Q: A loop tyrosine, flanked by an asparagine and a lysine, marks the site on this target, a NERD domain-containing protein from Pseudomonadota. The target sequence is MNFLDNQCQTGPFRHIQFGLCDNQDSKAAYIDLFDKERWLATVENPNGRDITFTAIDKCVVKDDEAENQKRCDCMLITNQQLYLVELKDWGRGGWQKRSIQQLESTIELLKAAHGEEFLSNYKPKKAYVCNIKKSPFFKPELNIKNHFYKNHKFRLYIQTTIQIP

The starting binder is a nanobody with the sequence EVQLVESGGGLVQPGGSLRLSCAASGFTFSSYGDSWVRQAPGKGLEWIGRIYGDGDTDYNPSLKSLVTISRDNSKNTLYLQMNSLRAEDTATYYCARFDGVSGGLDYWGQGTTVTVSS

The two are predicted to dock like this:
Amino acid sequence: MNFLDNQCQTGPFRHIQFGLCDNQDSKAAYIDLFDKERWLATVENPNGRDITFTAIDKCVVKDDEAENQKRCDCMLITNQQLYLVELKDWGRGGWQKRSIQQLESTIELLKAAHGEEFLSNYKPKKAYVCNIKKSPFFKPELNIKNHFYKNHKFRLYIQTTIQIP
Amino acid sequence: EVQLVESGGGLVQPGGSLRLSCAASGFTFSSYGDSWVRQAPGKGLEWIGRIYGDGDTDYNPSLKSLVTISRDNSKNTLYLQMNSLRAEDTATYYCARFDGVSGGLDYWGQGTTVTVSS
């Protein structure tokens, strides 16, 4: 599997604002520029940076290649910054823990595919859990954020707005 | 067009110090990371370290005590400070830009040569 496969990439986008979408129809996540009602996450790009979108679930990680592997929906790259994103439109109890596990598994798949040093090329590295059916902002406990950073070197966010400075 | 141009190489005595420069143009310098890499005569490439757009650094552990990488975003310039130089530090020194989409070093300078000799 190749997380840098250009067949799974779309962009670059320089739009000030756009959405990340998942139709829940066995297809990969995608970007939408126009219909905010479809957006599970909002990307804010006030400085107009070049953003490349990568579909992970059902593109980089295909169902027949890693059927039992947890993975997040997509990734954003801008210059040297890397953002992992899990998109939810509902949640039973435990949805945070499951989403964090999907992000953690994706980080391990990145290291397995590209080497242990690959992610050290990127700064910052951020991981987002975006659940449109819960609060737009959900502050995880400080110990969860600190543990995630210590283990993975990613900043963890649970919110539906992704800020690209 | 993206350009990186190294300078500051030359002959230096053992135990001496030298600062190399890398002048960058054709891109938003502060948004990219960069690496310093060297190649001794007849040897492969050796990664020295990287510097991120925000100025943070990571180094090759075997060289960490001998080198310091810095950047001046107002001058679009990267620096490599080398101290306590030895004959084994004789090499051509390159700067190279990291590109996040390709996941590698996409643009390289032509290099500057450092010779450590009595």

Numbering runs sequentially along each chain, with no antibody scheme. How do the two meet?

A: All structures and binding outcomes here are computed, and none is measured. In the binder's CDR1, S31, Y32 and G33 hydrogen-bond to target R49, N79 and Q80, respectively. In CDR2, R50 and Y52 engage the target loop around S120, while D54 and D56 form salt bridges with target K123. In CDR3, F98 and G100 meet that tyrosine, target Y122, and V101 rests on target T52.

Q: What comes of the first trial, D54S with F98I?

A: Computed binding goes down sharply, so the start remains the best design so far. Serine gives up the charge that pairs binder D54 with target K123, and isoleucine replaces the ring lying against target N121 and Y122. The variant cannot be placed reliably on the target, and either edit could be responsible.

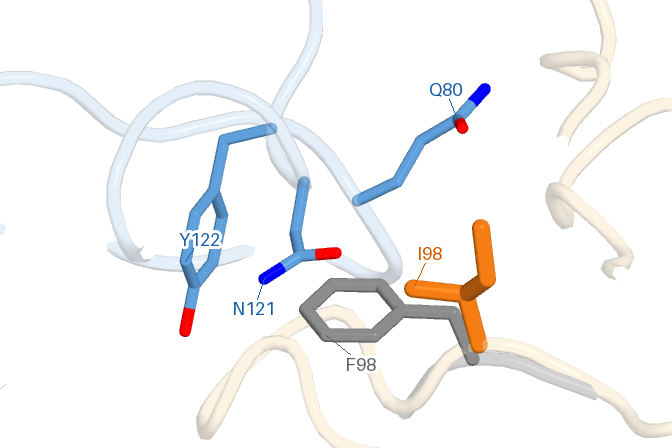
F98I overlaid on the earlier pose near target Q80, N121 and Y122, with the old side chain gray, the new one orange and target residues blue. Throughout, dashed lines are the polar contacts of just the one model drawn; the text follows the consensus of the predictions, so the two can differ.

Q: And R50T together with F98Y?

A: This pair is a far poorer predicted binder than the start. Binder R50 lies along target S120 and N121 and hydrogen-bonds to both, a reach that threonine probably lacks. Tyrosine keeps the ring at position 98 but adds a hydroxyl that needs room and a partner. No dependable pose emerges, and the effects cannot be separated.

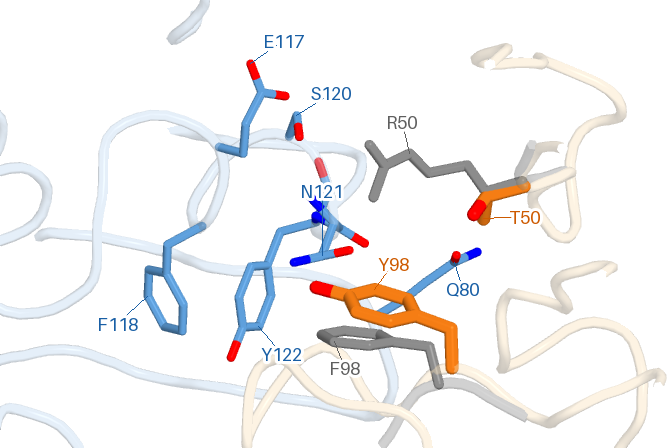
R50T and F98Y on the earlier pose, near target S120, N121 and Y122.

Q: How about S31G with R50N?

A: It is far inferior by the score, with its placement unresolved. Binder S31 hydrogen-bonds to target R49 and leans on N79, and glycine leaves no side chain there. Asparagine at position 50 can still form hydrogen bonds but lacks arginine's length and charge. Either loss may matter.

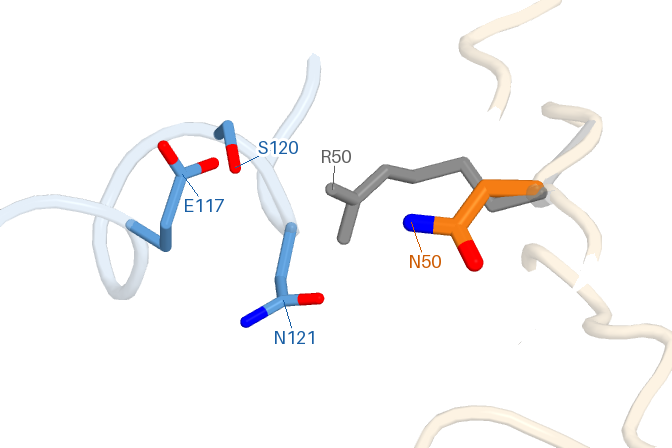
R50N on the earlier pose, beside target E117, S120 and N121.

Q: What does G100H do alone?

A: The variant is predicted to bind far more weakly than the start. Binder G100 hydrogen-bonds through its backbone to target Y122 and to the backbone of target N79. Such a close approach plausibly leaves little room for a ring, though the variant yields no trustworthy pose to confirm it.

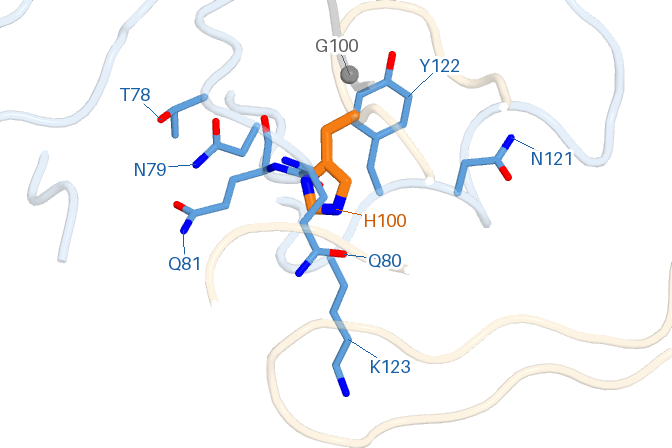
G100H on the earlier pose, among target T78, N79, Q80 and Y122.

Q: What happens with Y32H and G103T?

A: Computed binding falls steeply, and the start is kept. Binder Y32 both rests on target N79 and hydrogen-bonds to it, while G103 in CDR3 only grazes target L4, F118 and Y122. Histidine may fit N79 less well, or threonine may crowd CDR3. With paired edits and an uncertain pose, the cause stays open.

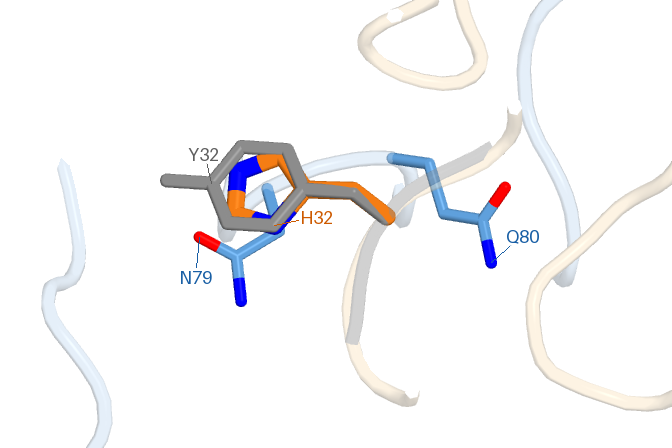
Y32H on the earlier pose, next to target N79 and Q80.

Q: And G33N, in CDR1?

A: This is a better predicted binder and becomes the best design so far. Glycine offers only a backbone hydrogen bond to target Q80. Asparagine lies against Q80 and hydrogen-bonds to the backbone of target N121, so it probably helps by bridging both target loops.

Its neighbors adjust too. The backbones of binder S30 and Y32 gain hydrogen bonds to target Q80, and binder G100 trades its bond with the N79 backbone for one with that side chain. Binder S31 loses its bond to target R49, and R50 sits less closely against target N121.

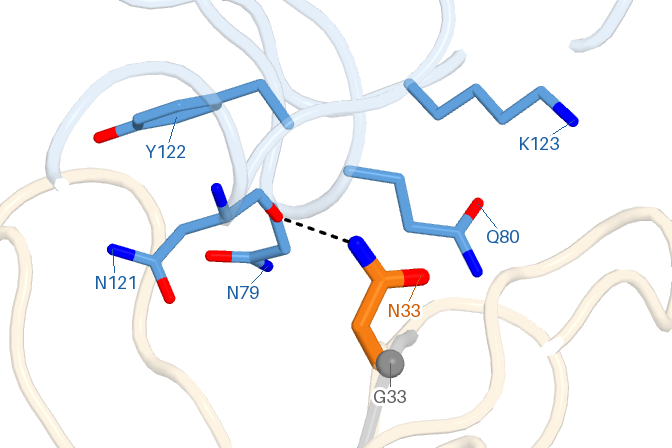
G33N with target N79, Q80, N121 and Y122.

Q: With N33 carried forward, what does F98N do?

A: It is far inferior by the score. A small polar amide replaces the binder ring that covers target N121 and Y122, probably sacrificing nonpolar contact. That is an inference, since the variant has no reliable pose.

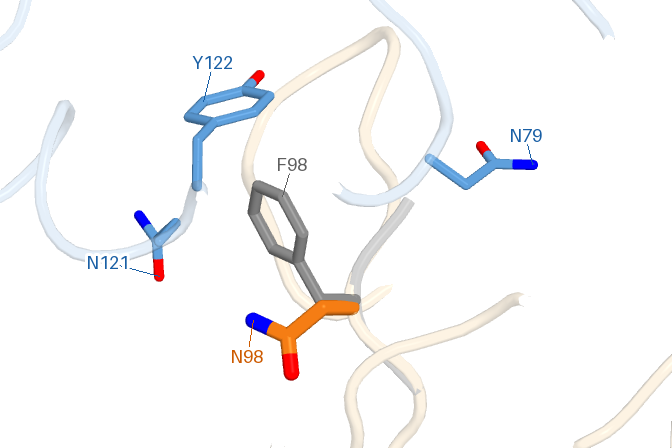
F98N on the earlier pose, facing target N79, N121 and Y122.

Q: What about R50H by itself?

A: Computed binding goes down a long way, and the binder's position becomes uncertain. R50 lies against target S120 and hydrogen-bonds to its backbone and to target N121. Histidine is shorter and mostly uncharged, so this isolated edit suggests that arginine's reach or charge matters, consistent with the earlier threonine and asparagine variants.

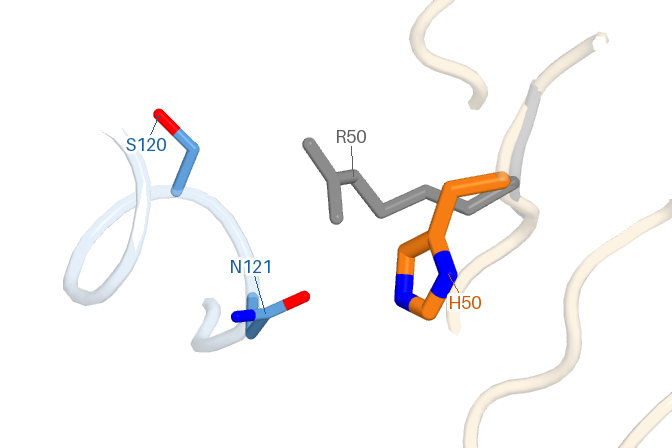
R50H on the earlier pose, beside target S120 and N121.

Q: How does Y32Q fare?

A: It is a poorer predicted binder, so Y32 stays. Glutamine hydrogen-bonds to target N79 and Q80, but rests on Q80 where tyrosine rests on N79. Binder F29 comes against target R49 and N79, and N33 gains a backbone bond to Q80, while the backbone bonds from binder S30 to Q80 and G100 to N79 disappear. The ring may hold the loops in a more favorable arrangement.

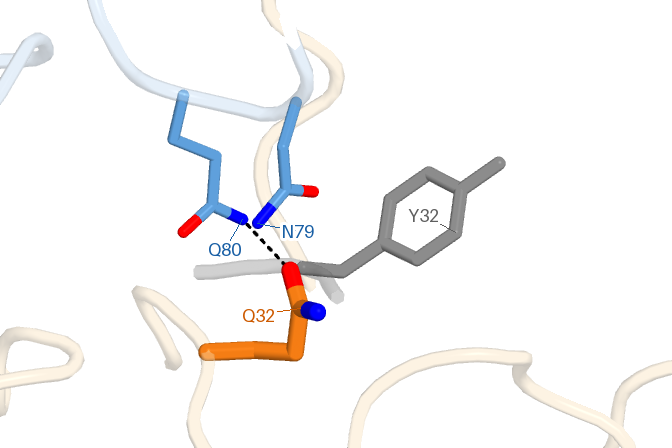
Y32Q with target N79 and Q80.

Q: And the CDR3 pair G100N and G103V?

A: That variant is predicted to bind much more weakly, and both glycines stay. Binder N100 still hydrogen-bonds to target N79 and Y122 and now presses against them and against I77 and T78. V103 settles on target L4 and F118. Elsewhere, binder S31 regains its bond to target R49 and R50 gains a salt bridge with target E117, but D54 loses its contact and salt bridge with target K123. The added bulk may shift the binder unfavorably, though the contacts alone do not explain so large a drop.

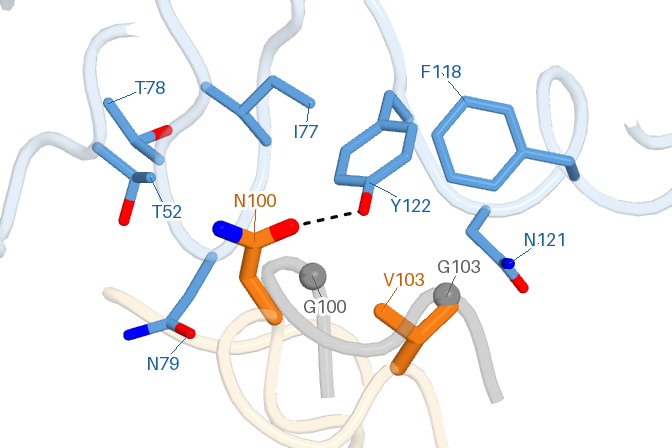
G100N and G103V with target I77, T78, N79, F118 and Y122.

Q: What is the result of S31H?

A: Computed binding goes up, and H31 joins N33 in the best design so far. By this stage binder S31 only brushes target N79 and Q80. Histidine reaches target R49 and lies against it, with no other contacts changing. A flat ring suits arginine's planar end, which may account for the gain.

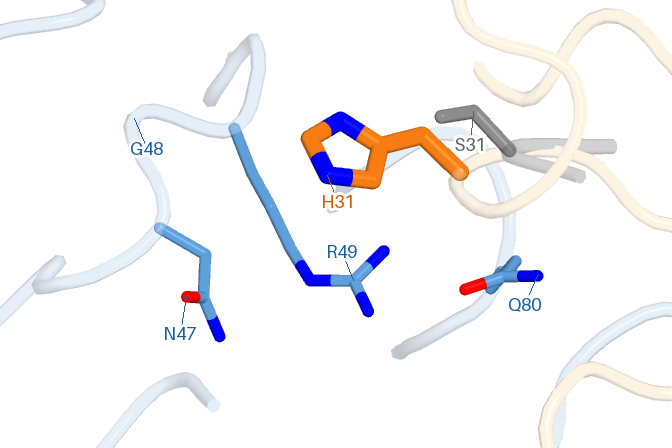
S31H with target N47, G48, R49 and Q80.

Q: What does Y52F do in CDR2?

A: It is inferior by the score and is not kept. Without the hydroxyl, binder residue 52 loses its hydrogen bond to the backbone of target S120, although the ring still meets K123 and now N121 and Y122 as well. Binder G53 gains a backbone bond to target Q80, but Y32 loses its own, and close contact fades between N33 and Q80 and between D54 and K123. The hydroxyl seems to fix the ring where it suits its neighbors.

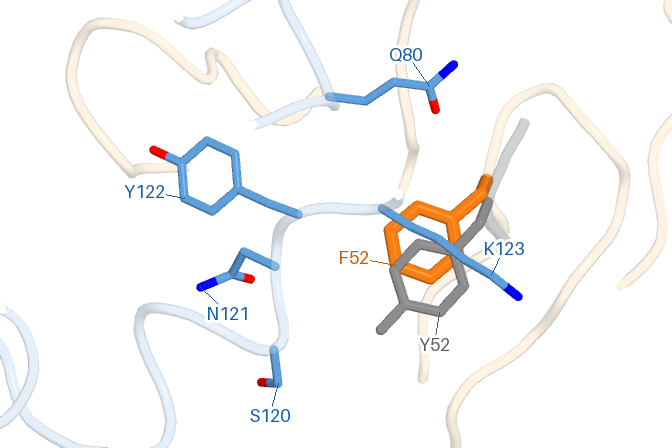
Y52F with target S120, N121, Y122 and K123.

Q: And D34M with V101P?

A: The pair is predicted to bind more tightly, and both edits enter the best design so far. Binder V101 by now only skims the target, whereas P101 sits against the strand residue T52 and makes a backbone hydrogen bond to target Q9. Binder N33 also gains a bond from its backbone to that of target N79. Proline may stiffen CDR3 in a useful shape. Position 34 in CDR1 has no lasting target contact before or after, but methionine could act within the binder, so neither edit gets sole credit.

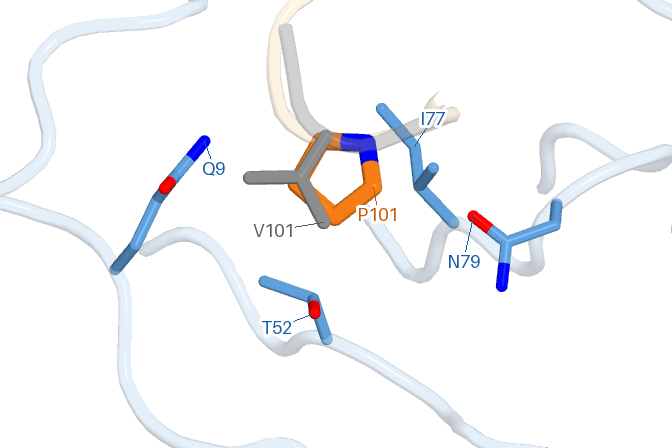
V101P with target Q9, T52, I77 and N79.

Q: On that design, what does F98M do?

A: Computed binding goes down heavily. Binder F98 now lies against target N79, N121 and Y122, while methionine keeps no steady hold on the target. Binder N33 and R50 gain hydrogen bonds to target Q80 and S120, respectively, but N33 loses its backbone bond with N79, and P101 loses target Q9 and T52. A flexible nonpolar chain apparently cannot replace the ring.

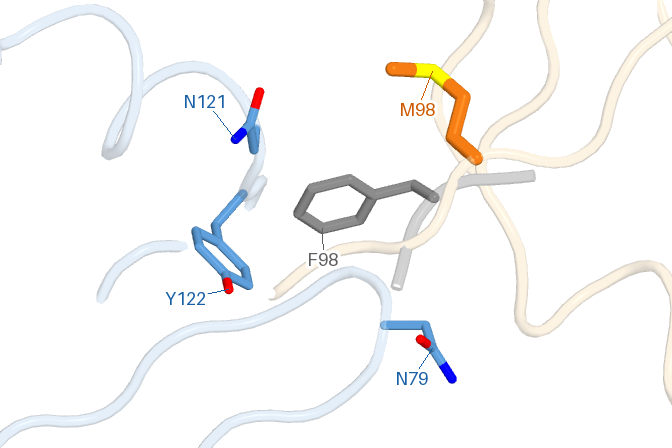
F98M with target N79, N121 and Y122.

Q: What about F98N in this newer background?

A: It is again a far poorer predicted binder. N98 makes no persistent target contact, the backbone bonds from binder N33 to target N79 and from P101 to target Q9 vanish, and so does the salt bridge from D54 to target K123. A new bond from binder R50 to target S120 does not appear to compensate.

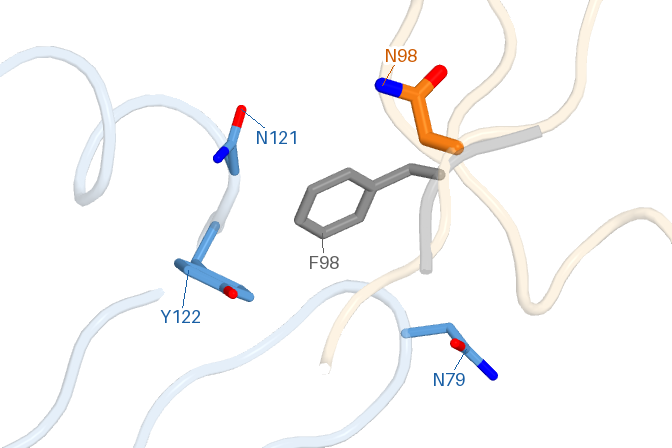
F98N with target N79, N121 and Y122.

Q: And F98L?

A: Leucine is far inferior by the score, so F98 stays. It makes only glancing contact with target N79 and lets go of N121 and Y122. Binder N33 and R50 gain the same bonds as with methionine, but the backbone bonds from N33 to target N79 and from P101 to target Q9 are again lost. The ring's broad, flat shape probably supports both CDR1 and CDR3.

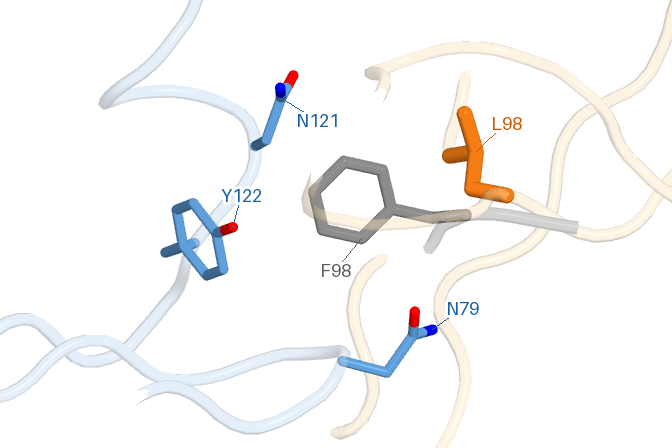
F98L with target N79, N121 and Y122.

Q: Which design is best overall?

A: The one carrying S31H, G33N, D34M and V101P, which is far superior to the start by the score and has a confidently predicted interface. Its sequence is EVQLVESGGGLVQPGGSLRLSCAASGFTFSHYNMSWVRQAPGKGLEWIGRIYGDGDTDYNPSLKSLVTISRDNSKNTLYLQMNSLRAEDTATYYCARFDGPSGGLDYWGQGTTVTVSS

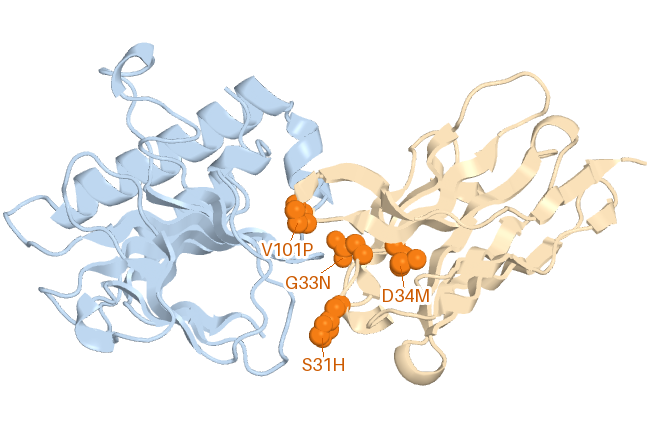
The whole final complex, with the target pale blue, the binder pale orange and the side chains that differ from the start as orange spheres.

Q: What does this target want from a binder?

A: The predictions favor a binder that ties the target's N79 and Q80 loop to its S120 to K123 loop. At the center they favor phenylalanine at binder position 98, a bridging asparagine at 33 and the long, charged arginine at 50. Tyrosines suit 32 and 52, offering both a ring and hydrogen bonding, and histidine at 31 adds contact with target R49. Acidic residues at 54 and 56 pair with target K123, though neither is tested alone. Glycine at 100 allows a close backbone approach, and proline at 101 is favored together with methionine at 34.

They disfavor nonaromatic replacements at 98, shorter side chains at 50, bulk at 100, glutamine at 32 and removal of the hydroxyl at 52. Extra contacts are no guarantee of better predicted binding, especially when they cost the binder some of its hold on target N79 or K123.